# Mutating a nanobody against a DUF2129 protein

The target is a DUF2129 domain-containing protein from Staphylococcaceae.

Target sequence: MLEKRIGIYIYFKQNKFIRQLKRYGHLIYVNKEKKYLLLYIYESDLPQTIEALNALKYVNDVLVSEYPNIKREYGTENFEPKDYRVI

Starting nanobody, numbered sequentially along the chain: QVQLVESGGGLVQAGGSLRLSCAASGSIPSINNMGWYRQAPGKQRELVAAIVGRGITLYADSVKGRFTISRDNAKNTVYLQMNSLKPGDTAVYYCNLEEYYGFTVADYWGQGTQVTVSS

Modelled complex:
């Protein structure tokens, strides 16, 4: 079985922190108006990643997605919102 | 599907108050963001206030201190208390719900409720 990915929502104080936050995983989506982003990370990285993110003073909260069955994708070079239907 | 029903708009004198309600029904995911946008004639739709995550509130600078957003999770209803209303708050107010499903982000919108503030 391939290692599972899981989505996390990172709610941050200011948009300038997106650059730092996107590096914690594969960036999927950013909402600058509502100041959050969605990353996919390996499930095995979840405990330490959440601990590290919650320690950042500019992070308001970190939530784990209820939809963990997400197919693996290529890198996150695009920061723009994009809808992708599960095949 | 999610359905959003707004209520509470109307005509009010400057300095007055209104309370908007938005009831969400249908298949509502536990992780969602709800909020209010407004659109005045000839202007782009703008975020007014939102409740995101586990209760983080966000406000446009133009409404801070005057508007308060709140949510009743048991009823899946979000409220916008609007105090000290100004003619510049005149707009159609739209309820919005963002949901996340795998790689998809979907927005749901209400039909809008008119708020008119007379000078």
């Amino acid at each position: 079985m391939l290692e599972k990915r899981i989505g996390i929502y990172i709610y941050f104080k200011q948009n300038k922190f997106i650059r730092q936050l996107k590096r914690y995983g594969h960036l999927i989506y950013v909402n600058k108006e509502k100041k959050y982003l969605l990353l996919y990370i390996y499930e095995s990285d979840l405990p330490q990643t959440i601990e590290a993110l919650n320690a950042l003073k500019y992070v308001n909260d970190v939530l784990v997605s209820e939809y963990p069955n997400i197919k693996r994708e290529y890198g996150t070079e695009n920061f723009e919102p994009k809808d992708y239907r599960v095949i | 599907q999610v359905q959003l029903v707004e209520s509470g708009g109307g005509l009010v004198q400057a300095g007055g108050s209104l309370r908007l309600s938005c009831a969400a029904s249908g298949s509502i995911p536990s992780i969602n963001n709800m909020g209010w946008y407004r659109q005045a004639p000839g202007k782009q739709r703008e975020l007014v206030a939102a409740i995101v995550g586990r209760g983080i509130t966000l406000y446009a600078d133009s409404v801070k201190g005057r508007f308060t957003i709140s949510r009743d999770n048991a009823k899946n209803t979000v409220y916008l208390q609007m105090n000290s209303l100004k003619p510049g708050d005149t707009a159609v107010y739209y309820c919005n719900l963002e949901e996340y499903y795998g790689f998809t982000v979907a927005d749901y919108w209400g039909q809008g409720t008119q708020v008119t503030v007379s000078s």

Every structure and effect described here is a computed prediction, not a measurement.

## Round 1: Val52

Does glutamine in place of Val52, in the binder's CDR2 loop, make it stick better to the target? No, predicted binding is far worse, and the starting design remains the current lead.

Valine rests against the target's Tyr11 and Lys34, whereas the glutamine variant cannot be placed on the target with confidence. A short, nonpolar side chain probably suits the space beside an aromatic ring and lysine's hydrocarbon stem better than a longer, polar one.

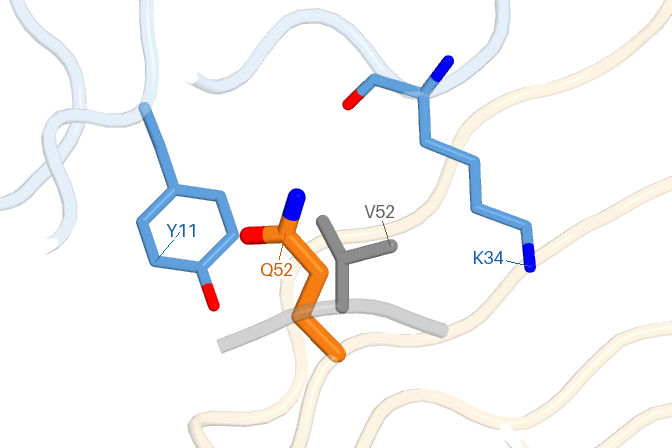
Glutamine (orange) in place of the binder's Val52 (gray), with the target's Tyr11 and Lys34 in blue. The close-ups each come from a single predicted structure, whose polar contacts are dashed; the text counts only contacts that most of the models share.

## Round 2: Asn96

With tryptophan in place of Asn96, in the binder's CDR3, does binding go down? Yes, it is predicted to fall, and the mutation is dropped.

Asparagine makes a hydrogen bond to the target's Lys34, and with tryptophan no reliable binding arrangement emerges. The indole ring has no oxygen to accept that bond and may also be too bulky here.

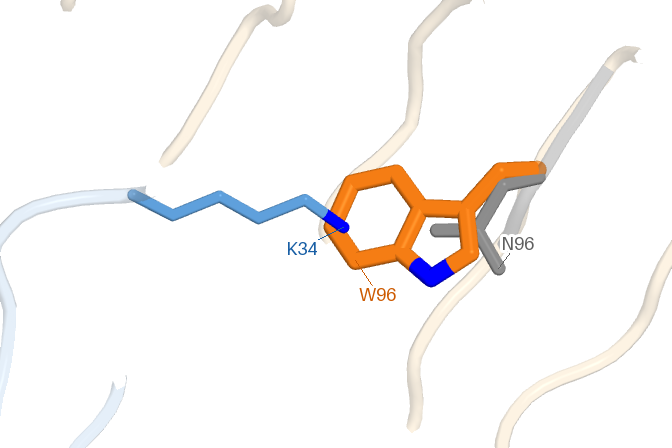
Tryptophan in place of the binder's Asn96, with the target's Lys34.

## Round 3: Tyr100

True or false: leucine in place of Tyr100, in the binder's CDR3, would favor binding? True, predicted binding improves, and this variant becomes the current lead.

Tyrosine lies against the target's Tyr9, while leucine touches both Tyr9 and Tyr36. The binder also shifts, gaining backbone hydrogen bonds from its Tyr101 and Gly102 to the target's Tyr9, and from Gly102 to the target's Ser65. The smaller side chain may let the loop settle closer.

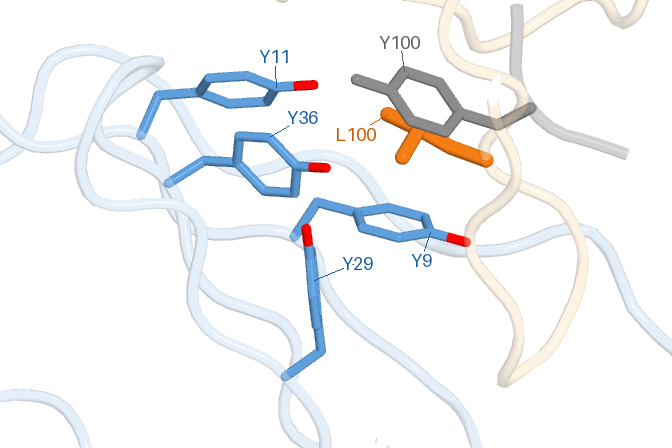
Leucine in place of the binder's Tyr100, with the target's Tyr9, Tyr11, Tyr29 and Tyr36.

## Round 4: Arg54

Is asparagine in place of Arg54, in the binder's CDR2, likely to strengthen binding? No, it is expected to weaken it, so arginine stays.

Arginine forms a salt bridge with the target's Asp61 and leans on Leu63. Asparagine touches and hydrogen-bonds to Asp61 but gives up Leu63, and the bond from the binder's Gly102 to the target's Ser65 also goes. A neutral amide seems a poor substitute for the charge pair.

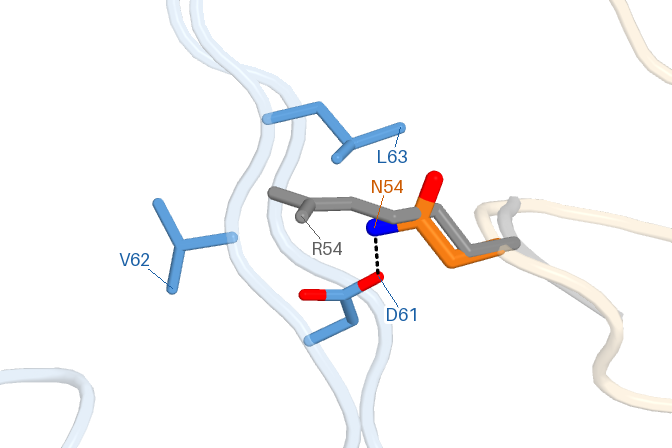
Asparagine in place of the binder's Arg54, with the target's Asp61, Val62 and Leu63.

## Round 5: Gly55

Is the effect on affinity of serine in place of the binder's Gly55 positive, negative or null? It is predicted to be about null, and the current lead is unchanged.

Neither residue makes a lasting contact with the target from this CDR2 position, so the added hydroxyl appears to have nothing to work with.

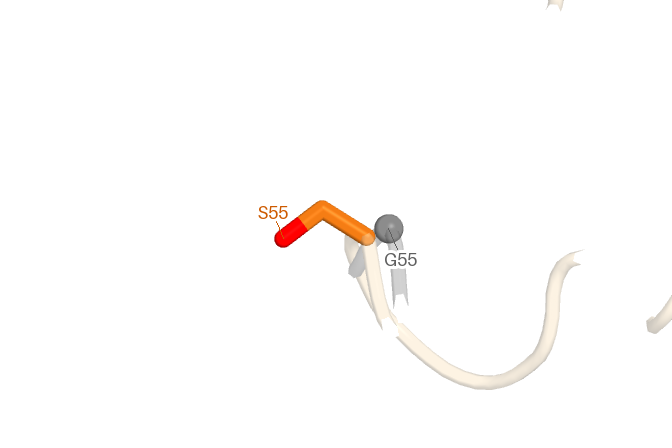
Serine in place of the binder's Gly55, with no target residue near enough to draw.

## Round 6: Val105

How would asparagine in place of Val105, in CDR3, change the binder's engagement with the target? Modelled engagement stays about the same, and valine is retained.

Valine touches the target's Tyr29 and Lys82 and shares a backbone hydrogen bond with the latter. Asparagine keeps only Tyr29, but the binder shifts and its Ile31 meets the target's Glu66. The losses and the gain may roughly cancel.

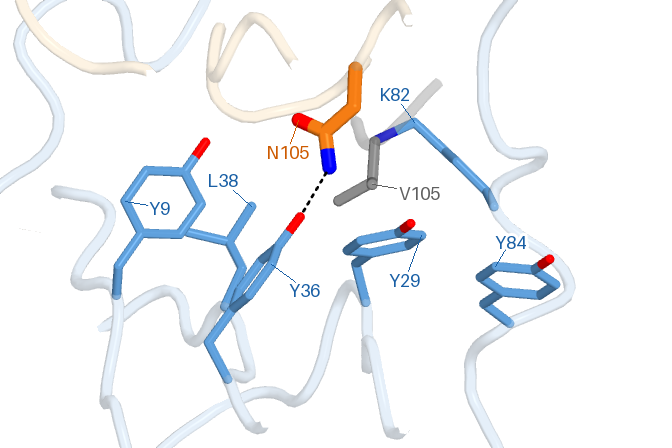
Asparagine in place of the binder's Val105, with target residues including Tyr29, Lys82 and Tyr84.

## Round 7: Arg54

Does tyrosine in place of Arg54 make the binder stick better? No, computed binding is worse, and the mutation is set aside.

Tyrosine lies against the target's Asp61 and Leu63, with a backbone hydrogen bond to Asp61 replacing the salt bridge. The binder's Asn33 gains packing against the target's Tyr11, while the binder's Tyr101 loses its bond to the target's Tyr9. Both replacements at 54 still reach Asp61, which suggests that the positive charge is what matters.

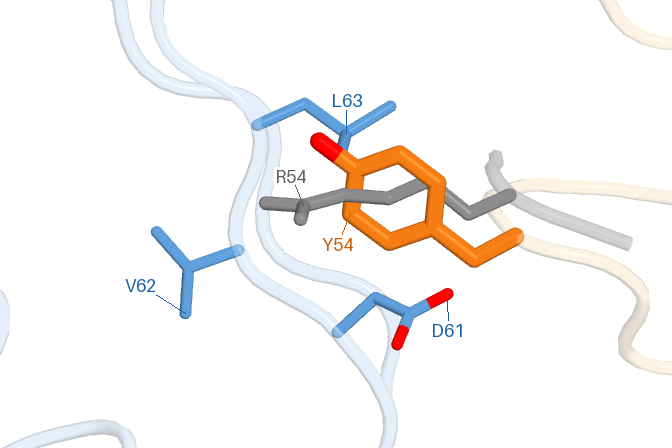
Tyrosine in place of the binder's Arg54, with the target's Asp61, Val62 and Leu63.

## Round 8: Tyr101

With serine in place of Tyr101, in the binder's CDR3, does binding drop? No, it is predicted to stay roughly level, and the current lead stands.

Contacts with the target's Ile70 and Arg72 give way to one with Tyr67, while the backbone hydrogen bond to Tyr9 survives. As the binder shifts, its Gly102 bonds to the target's Tyr40 and its Phe103 also meets Tyr67. The backbone at 101 may count for more than the ring.

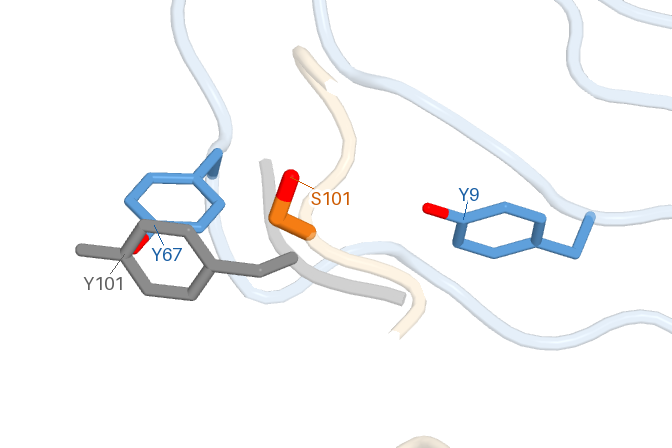
Serine in place of the binder's Tyr101, with the target's Tyr9 and Tyr67.

## Round 9: Asn33

True or false: leucine in place of Asn33, in the binder's CDR1, would favor binding? False, it is predicted to disfavor binding strongly and is not kept.

Asparagine hydrogen-bonds to the target's Tyr11, and the leucine variant finds no convincing position on the target. Leucine is similar in size but nonpolar, pointing to the lost hydrogen bond as a likely cause.

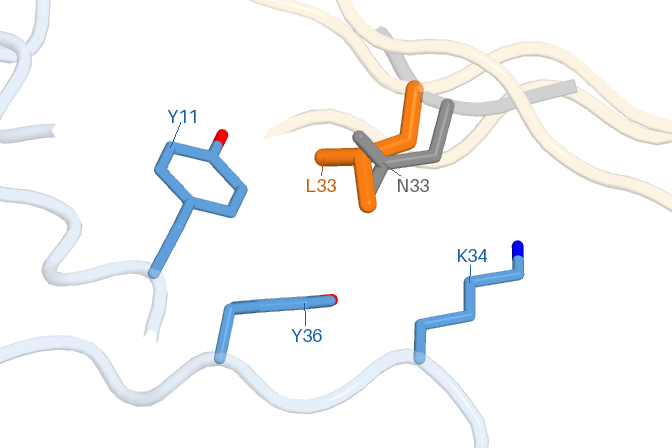
Leucine in place of the binder's Asn33, with the target's Tyr11, Lys34 and Tyr36.

## Round 10: Glu98

Is tryptophan in place of Glu98, in the binder's CDR3, likely to strengthen binding? No, it is expected to weaken it greatly, so glutamate stays.

Glutamate forms salt bridges with the target's Lys34 and Lys82, hydrogen-bonds to Asn31 and Tyr36, and nestles against Lys34 and Tyr36. With tryptophan, the binder's placement becomes uncertain. Either the added bulk or the missing charge could be responsible.

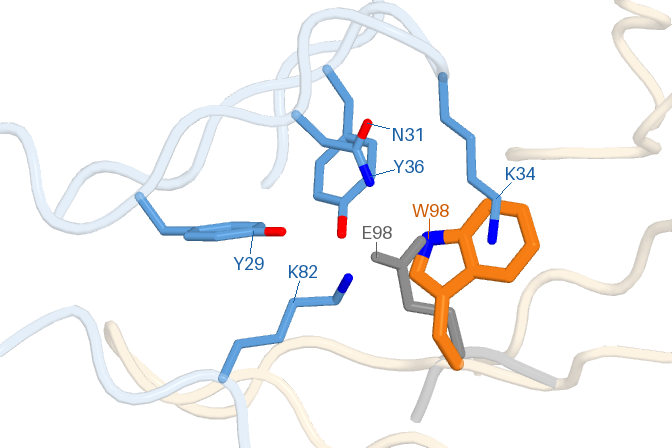
Tryptophan in place of the binder's Glu98, with the target's Tyr29, Asn31, Lys34, Tyr36 and Lys82.

## Round 11: Glu98

Is the effect of glutamine in place of the binder's Glu98 positive, negative or null? The predicted effect on affinity is strongly negative, and the mutation is discarded.

Glutamine has nearly the same shape and can still make hydrogen bonds, yet no dependable complex emerges. It cannot form salt bridges with the target's Lys34 and Lys82, so lost charge is the simplest explanation for both mutations here.

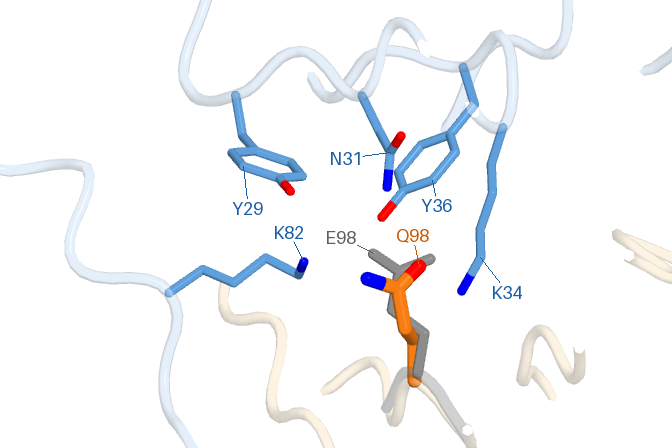
Glutamine in place of the binder's Glu98, with the target's Tyr29, Asn31, Lys34, Tyr36 and Lys82.

## Round 12: Leu58

How would phenylalanine in place of Leu58, in CDR2, change the binder's engagement? It weakens modelled engagement, and leucine is kept.

Both side chains rest on the target's Lys34, and the binder's Asp107 even gains a contact with the target's Lys82. The contacts do not explain this decline.

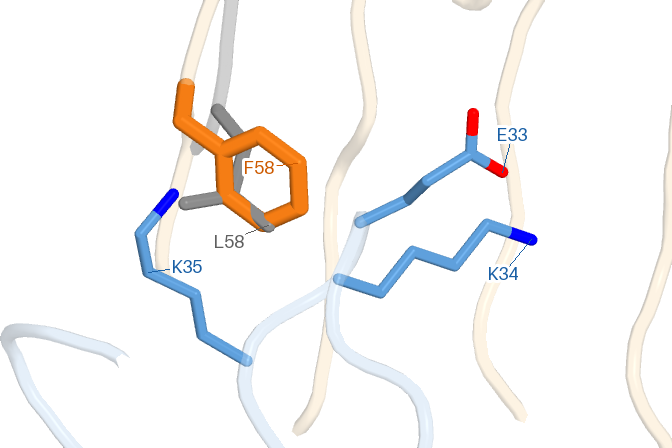
Phenylalanine in place of the binder's Leu58, with the target's Glu33, Lys34 and Lys35.

## Round 13: Asn33

Does tyrosine in place of Asn33 help the binder stick? No, predicted binding is far worse, and the current lead keeps asparagine.

Where asparagine bonds to the target's Tyr11, tyrosine leaves the binder without a well-defined position. Its hydroxyl can make hydrogen bonds, but at the end of a large ring it probably sits too far out to replace the short amide.

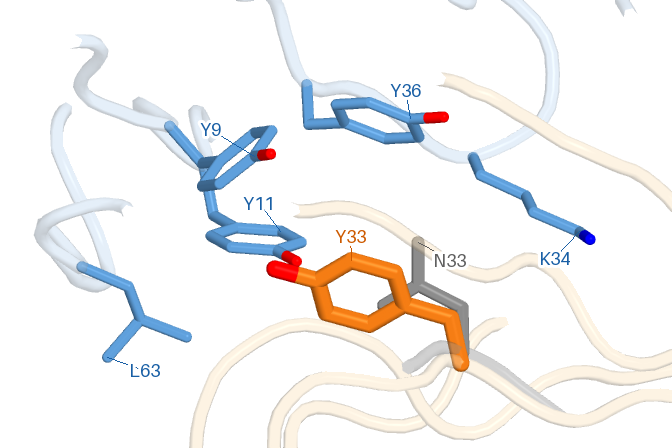
Tyrosine in place of the binder's Asn33, with target residues including Tyr11, Lys34 and Tyr36.

## Round 14: Val105

With glutamate in place of the binder's Val105, does binding go down? No, computed binding stays about level, and the current lead is unchanged.

Glutamate gives up valine's contacts with the target's Tyr29 and Lys82 and finds no stable partner. The binder shifts: its Gly102 trades a hydrogen bond to the target's Ser65 for one to Tyr40, and its Phe103 leaves that tyrosine. Valine's contacts appear dispensable.

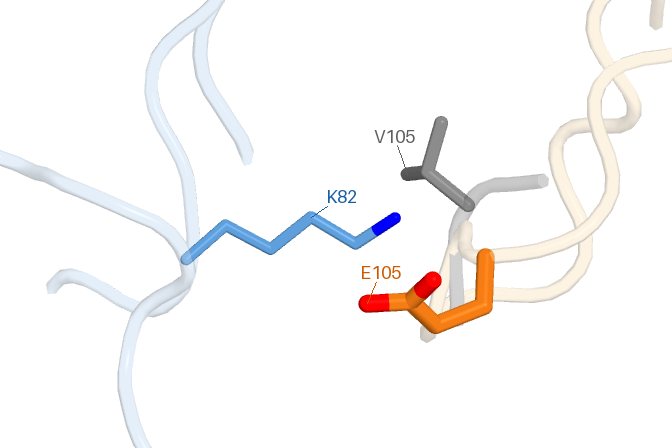
Glutamate in place of the binder's Val105, with the target's Lys82.

## Round 15: Ile31

True or false: tyrosine in place of Ile31, in the binder's CDR1, would favor binding? False, predicted binding is essentially unaffected, and isoleucine stays.

Isoleucine touches the target's Tyr9. Tyrosine instead reaches Leu63 and Val64, hydrogen-bonding to the latter's backbone, while the binder's Asn33 gains packing against the target's Tyr11. This looks like an exchange of contacts of similar worth.

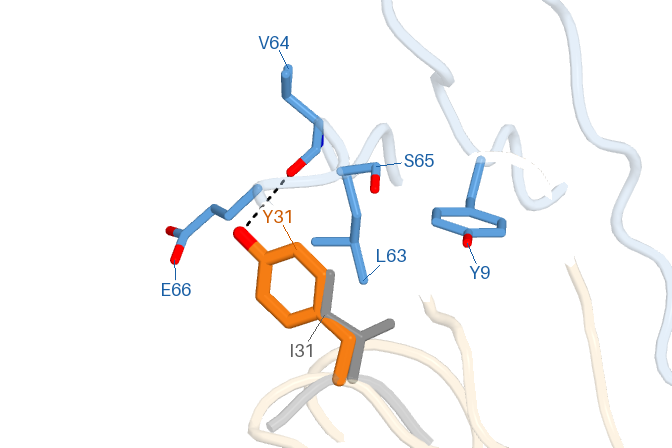
Tyrosine in place of the binder's Ile31, with target residues including Tyr9, Leu63 and Val64.

## Round 16: Tyr101

Is phenylalanine in place of the binder's Tyr101 likely to strengthen binding? No, it is predicted to be about neutral and is not carried forward.

The binder shifts, and the ring moves from the target's Ile70 and Arg72 to Tyr67. As with serine, the backbone hydrogen bond to the target's Tyr9 persists, again suggesting that this side chain is secondary.

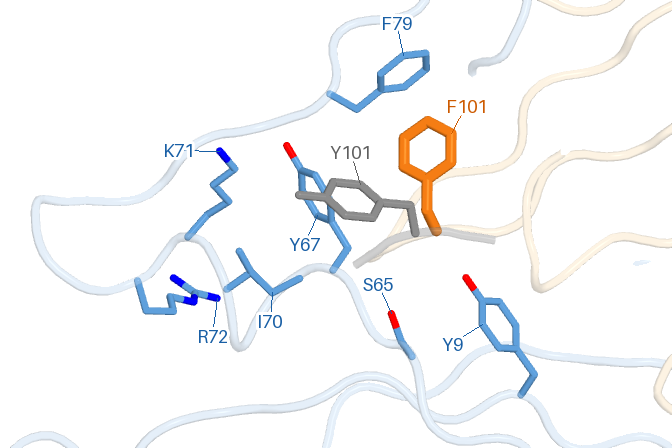
Phenylalanine in place of the binder's Tyr101, with target residues including Tyr9, Tyr67, Ile70 and Arg72.

## Round 17: Val105

Is the effect of glycine in place of the binder's Val105 positive, negative or null? The predicted effect on affinity is positive, and this variant becomes the current lead.

Valine sits against the target's Tyr29 and Lys82, whereas glycine only grazes Lys82 and Tyr84. The gains lie elsewhere in CDR3: Leu100 makes a backbone-to-backbone hydrogen bond with the target's Glu66, Tyr101 meets the target's Pro68, and the Phe103 backbone bonds to the target's Tyr40.

In exchange, the binder's Tyr37 and Glu98 lose hydrogen bonds to the target's Glu33 and Asn31, respectively, and Leu100 leaves the target's Tyr36. Since asparagine and glutamate change little here, glycine's small size or flexibility may be what lets the loop reseat.

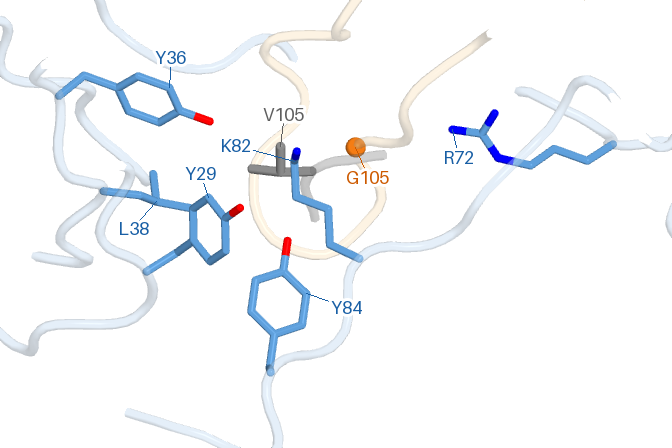
Glycine in place of the binder's Val105, with target residues including Tyr29, Lys82 and Tyr84.

## Round 18: Asn33

How would methionine in place of Asn33 change the binder's engagement? It sharply weakens modelled engagement and is dropped.

Methionine is flexible but has no amide to bond with the target's Tyr11, and the variant has no trustworthy placement. Together with leucine and tyrosine, it suggests that this position needs both short reach and polarity.

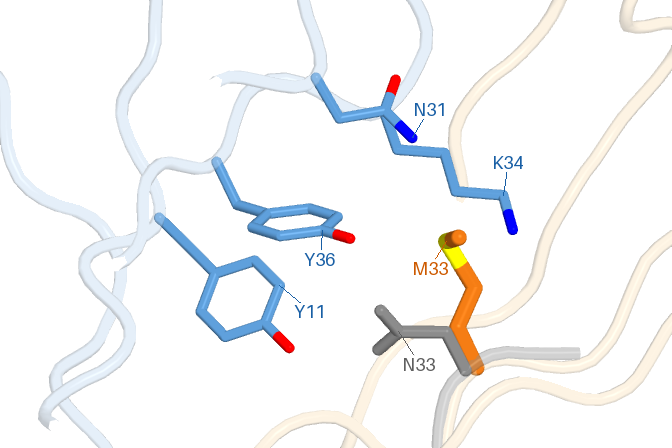
Methionine in place of the binder's Asn33, with the target's Tyr11, Asn31, Lys34 and Tyr36.

## Round 19: Leu100

Does phenylalanine in place of Leu100 make the binder stick better? No, predicted binding is far worse, so leucine stays.

The ring keeps leucine's contact with the target's Tyr9 and adds Tyr29, Tyr36 and Lys82. The binder's Ile31, Glu98 and Tyr101 also gain contacts, with the target's Tyr9, Asn31 and Arg72, respectively. However, position 100 loses its backbone bond to the target's Glu66, Tyr101 leaves that residue, and both Tyr101 and Gly102 lose their backbone bonds to Tyr9. Like the original tyrosine, this ring may hold the loop's backbone out of position, a cost that extra packing does not repay.

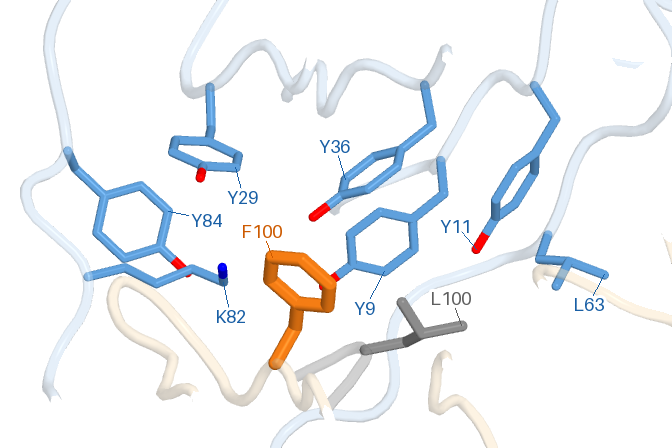
Phenylalanine in place of the binder's Leu100, with target residues including Tyr9, Tyr29, Tyr36 and Lys82.

## What this target wants from a binder

The best design carries leucine in place of Tyr100 and glycine in place of Val105. It is predicted to bind far better than the starting nanobody, with moderate confidence in the modelled interface.

Final sequence: QVQLVESGGGLVQAGGSLRLSCAASGSIPSINNMGWYRQAPGKQRELVAAIVGRGITLYADSVKGRFTISRDNAKNTVYLQMNSLKPGDTAVYYCNLEELYGFTGADYWGQGTQVTVSS

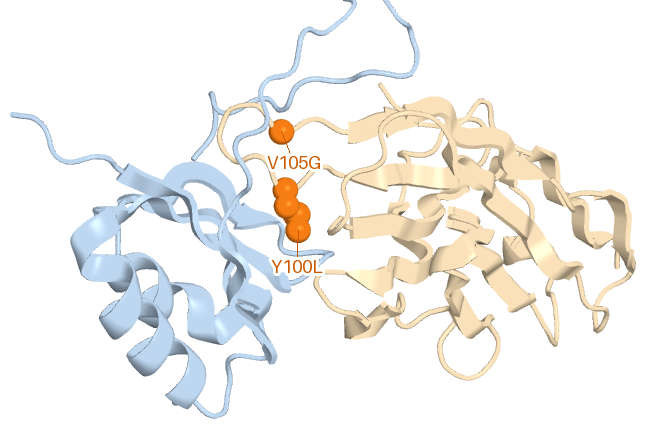
The final complex, with the target in pale blue, the binder in pale orange and the mutated positions as orange spheres.

The predictions favor keeping a set of polar anchors on the binder: a negative Glu98 paired with the target's Lys34 and Lys82, short amides at Asn33 and Asn96 for the target's Tyr11 and Lys34, and a positive Arg54 for the target's Asp61. Beside them, the aliphatic Val52 and Leu58 are preferred against the target's Lys34, though each is compared with only one alternative.

In CDR3, the predictions favor leucine at 100 and glycine at 105, apparently because they let the loop's backbone hydrogen-bond to the target's Tyr9, Tyr40 and Glu66. Binder positions 31, 55 and 101 tolerate the mutations tried without benefiting from them.

The largest predicted losses come from removing the charge at 98, replacing Asn33, or putting glutamine at 52 or phenylalanine at 100. Neutral residues at 54 and aromatic rings at 58 or 96 are also disfavored, and added bulk is best avoided where it costs a salt bridge or the loop's backbone hydrogen bonds.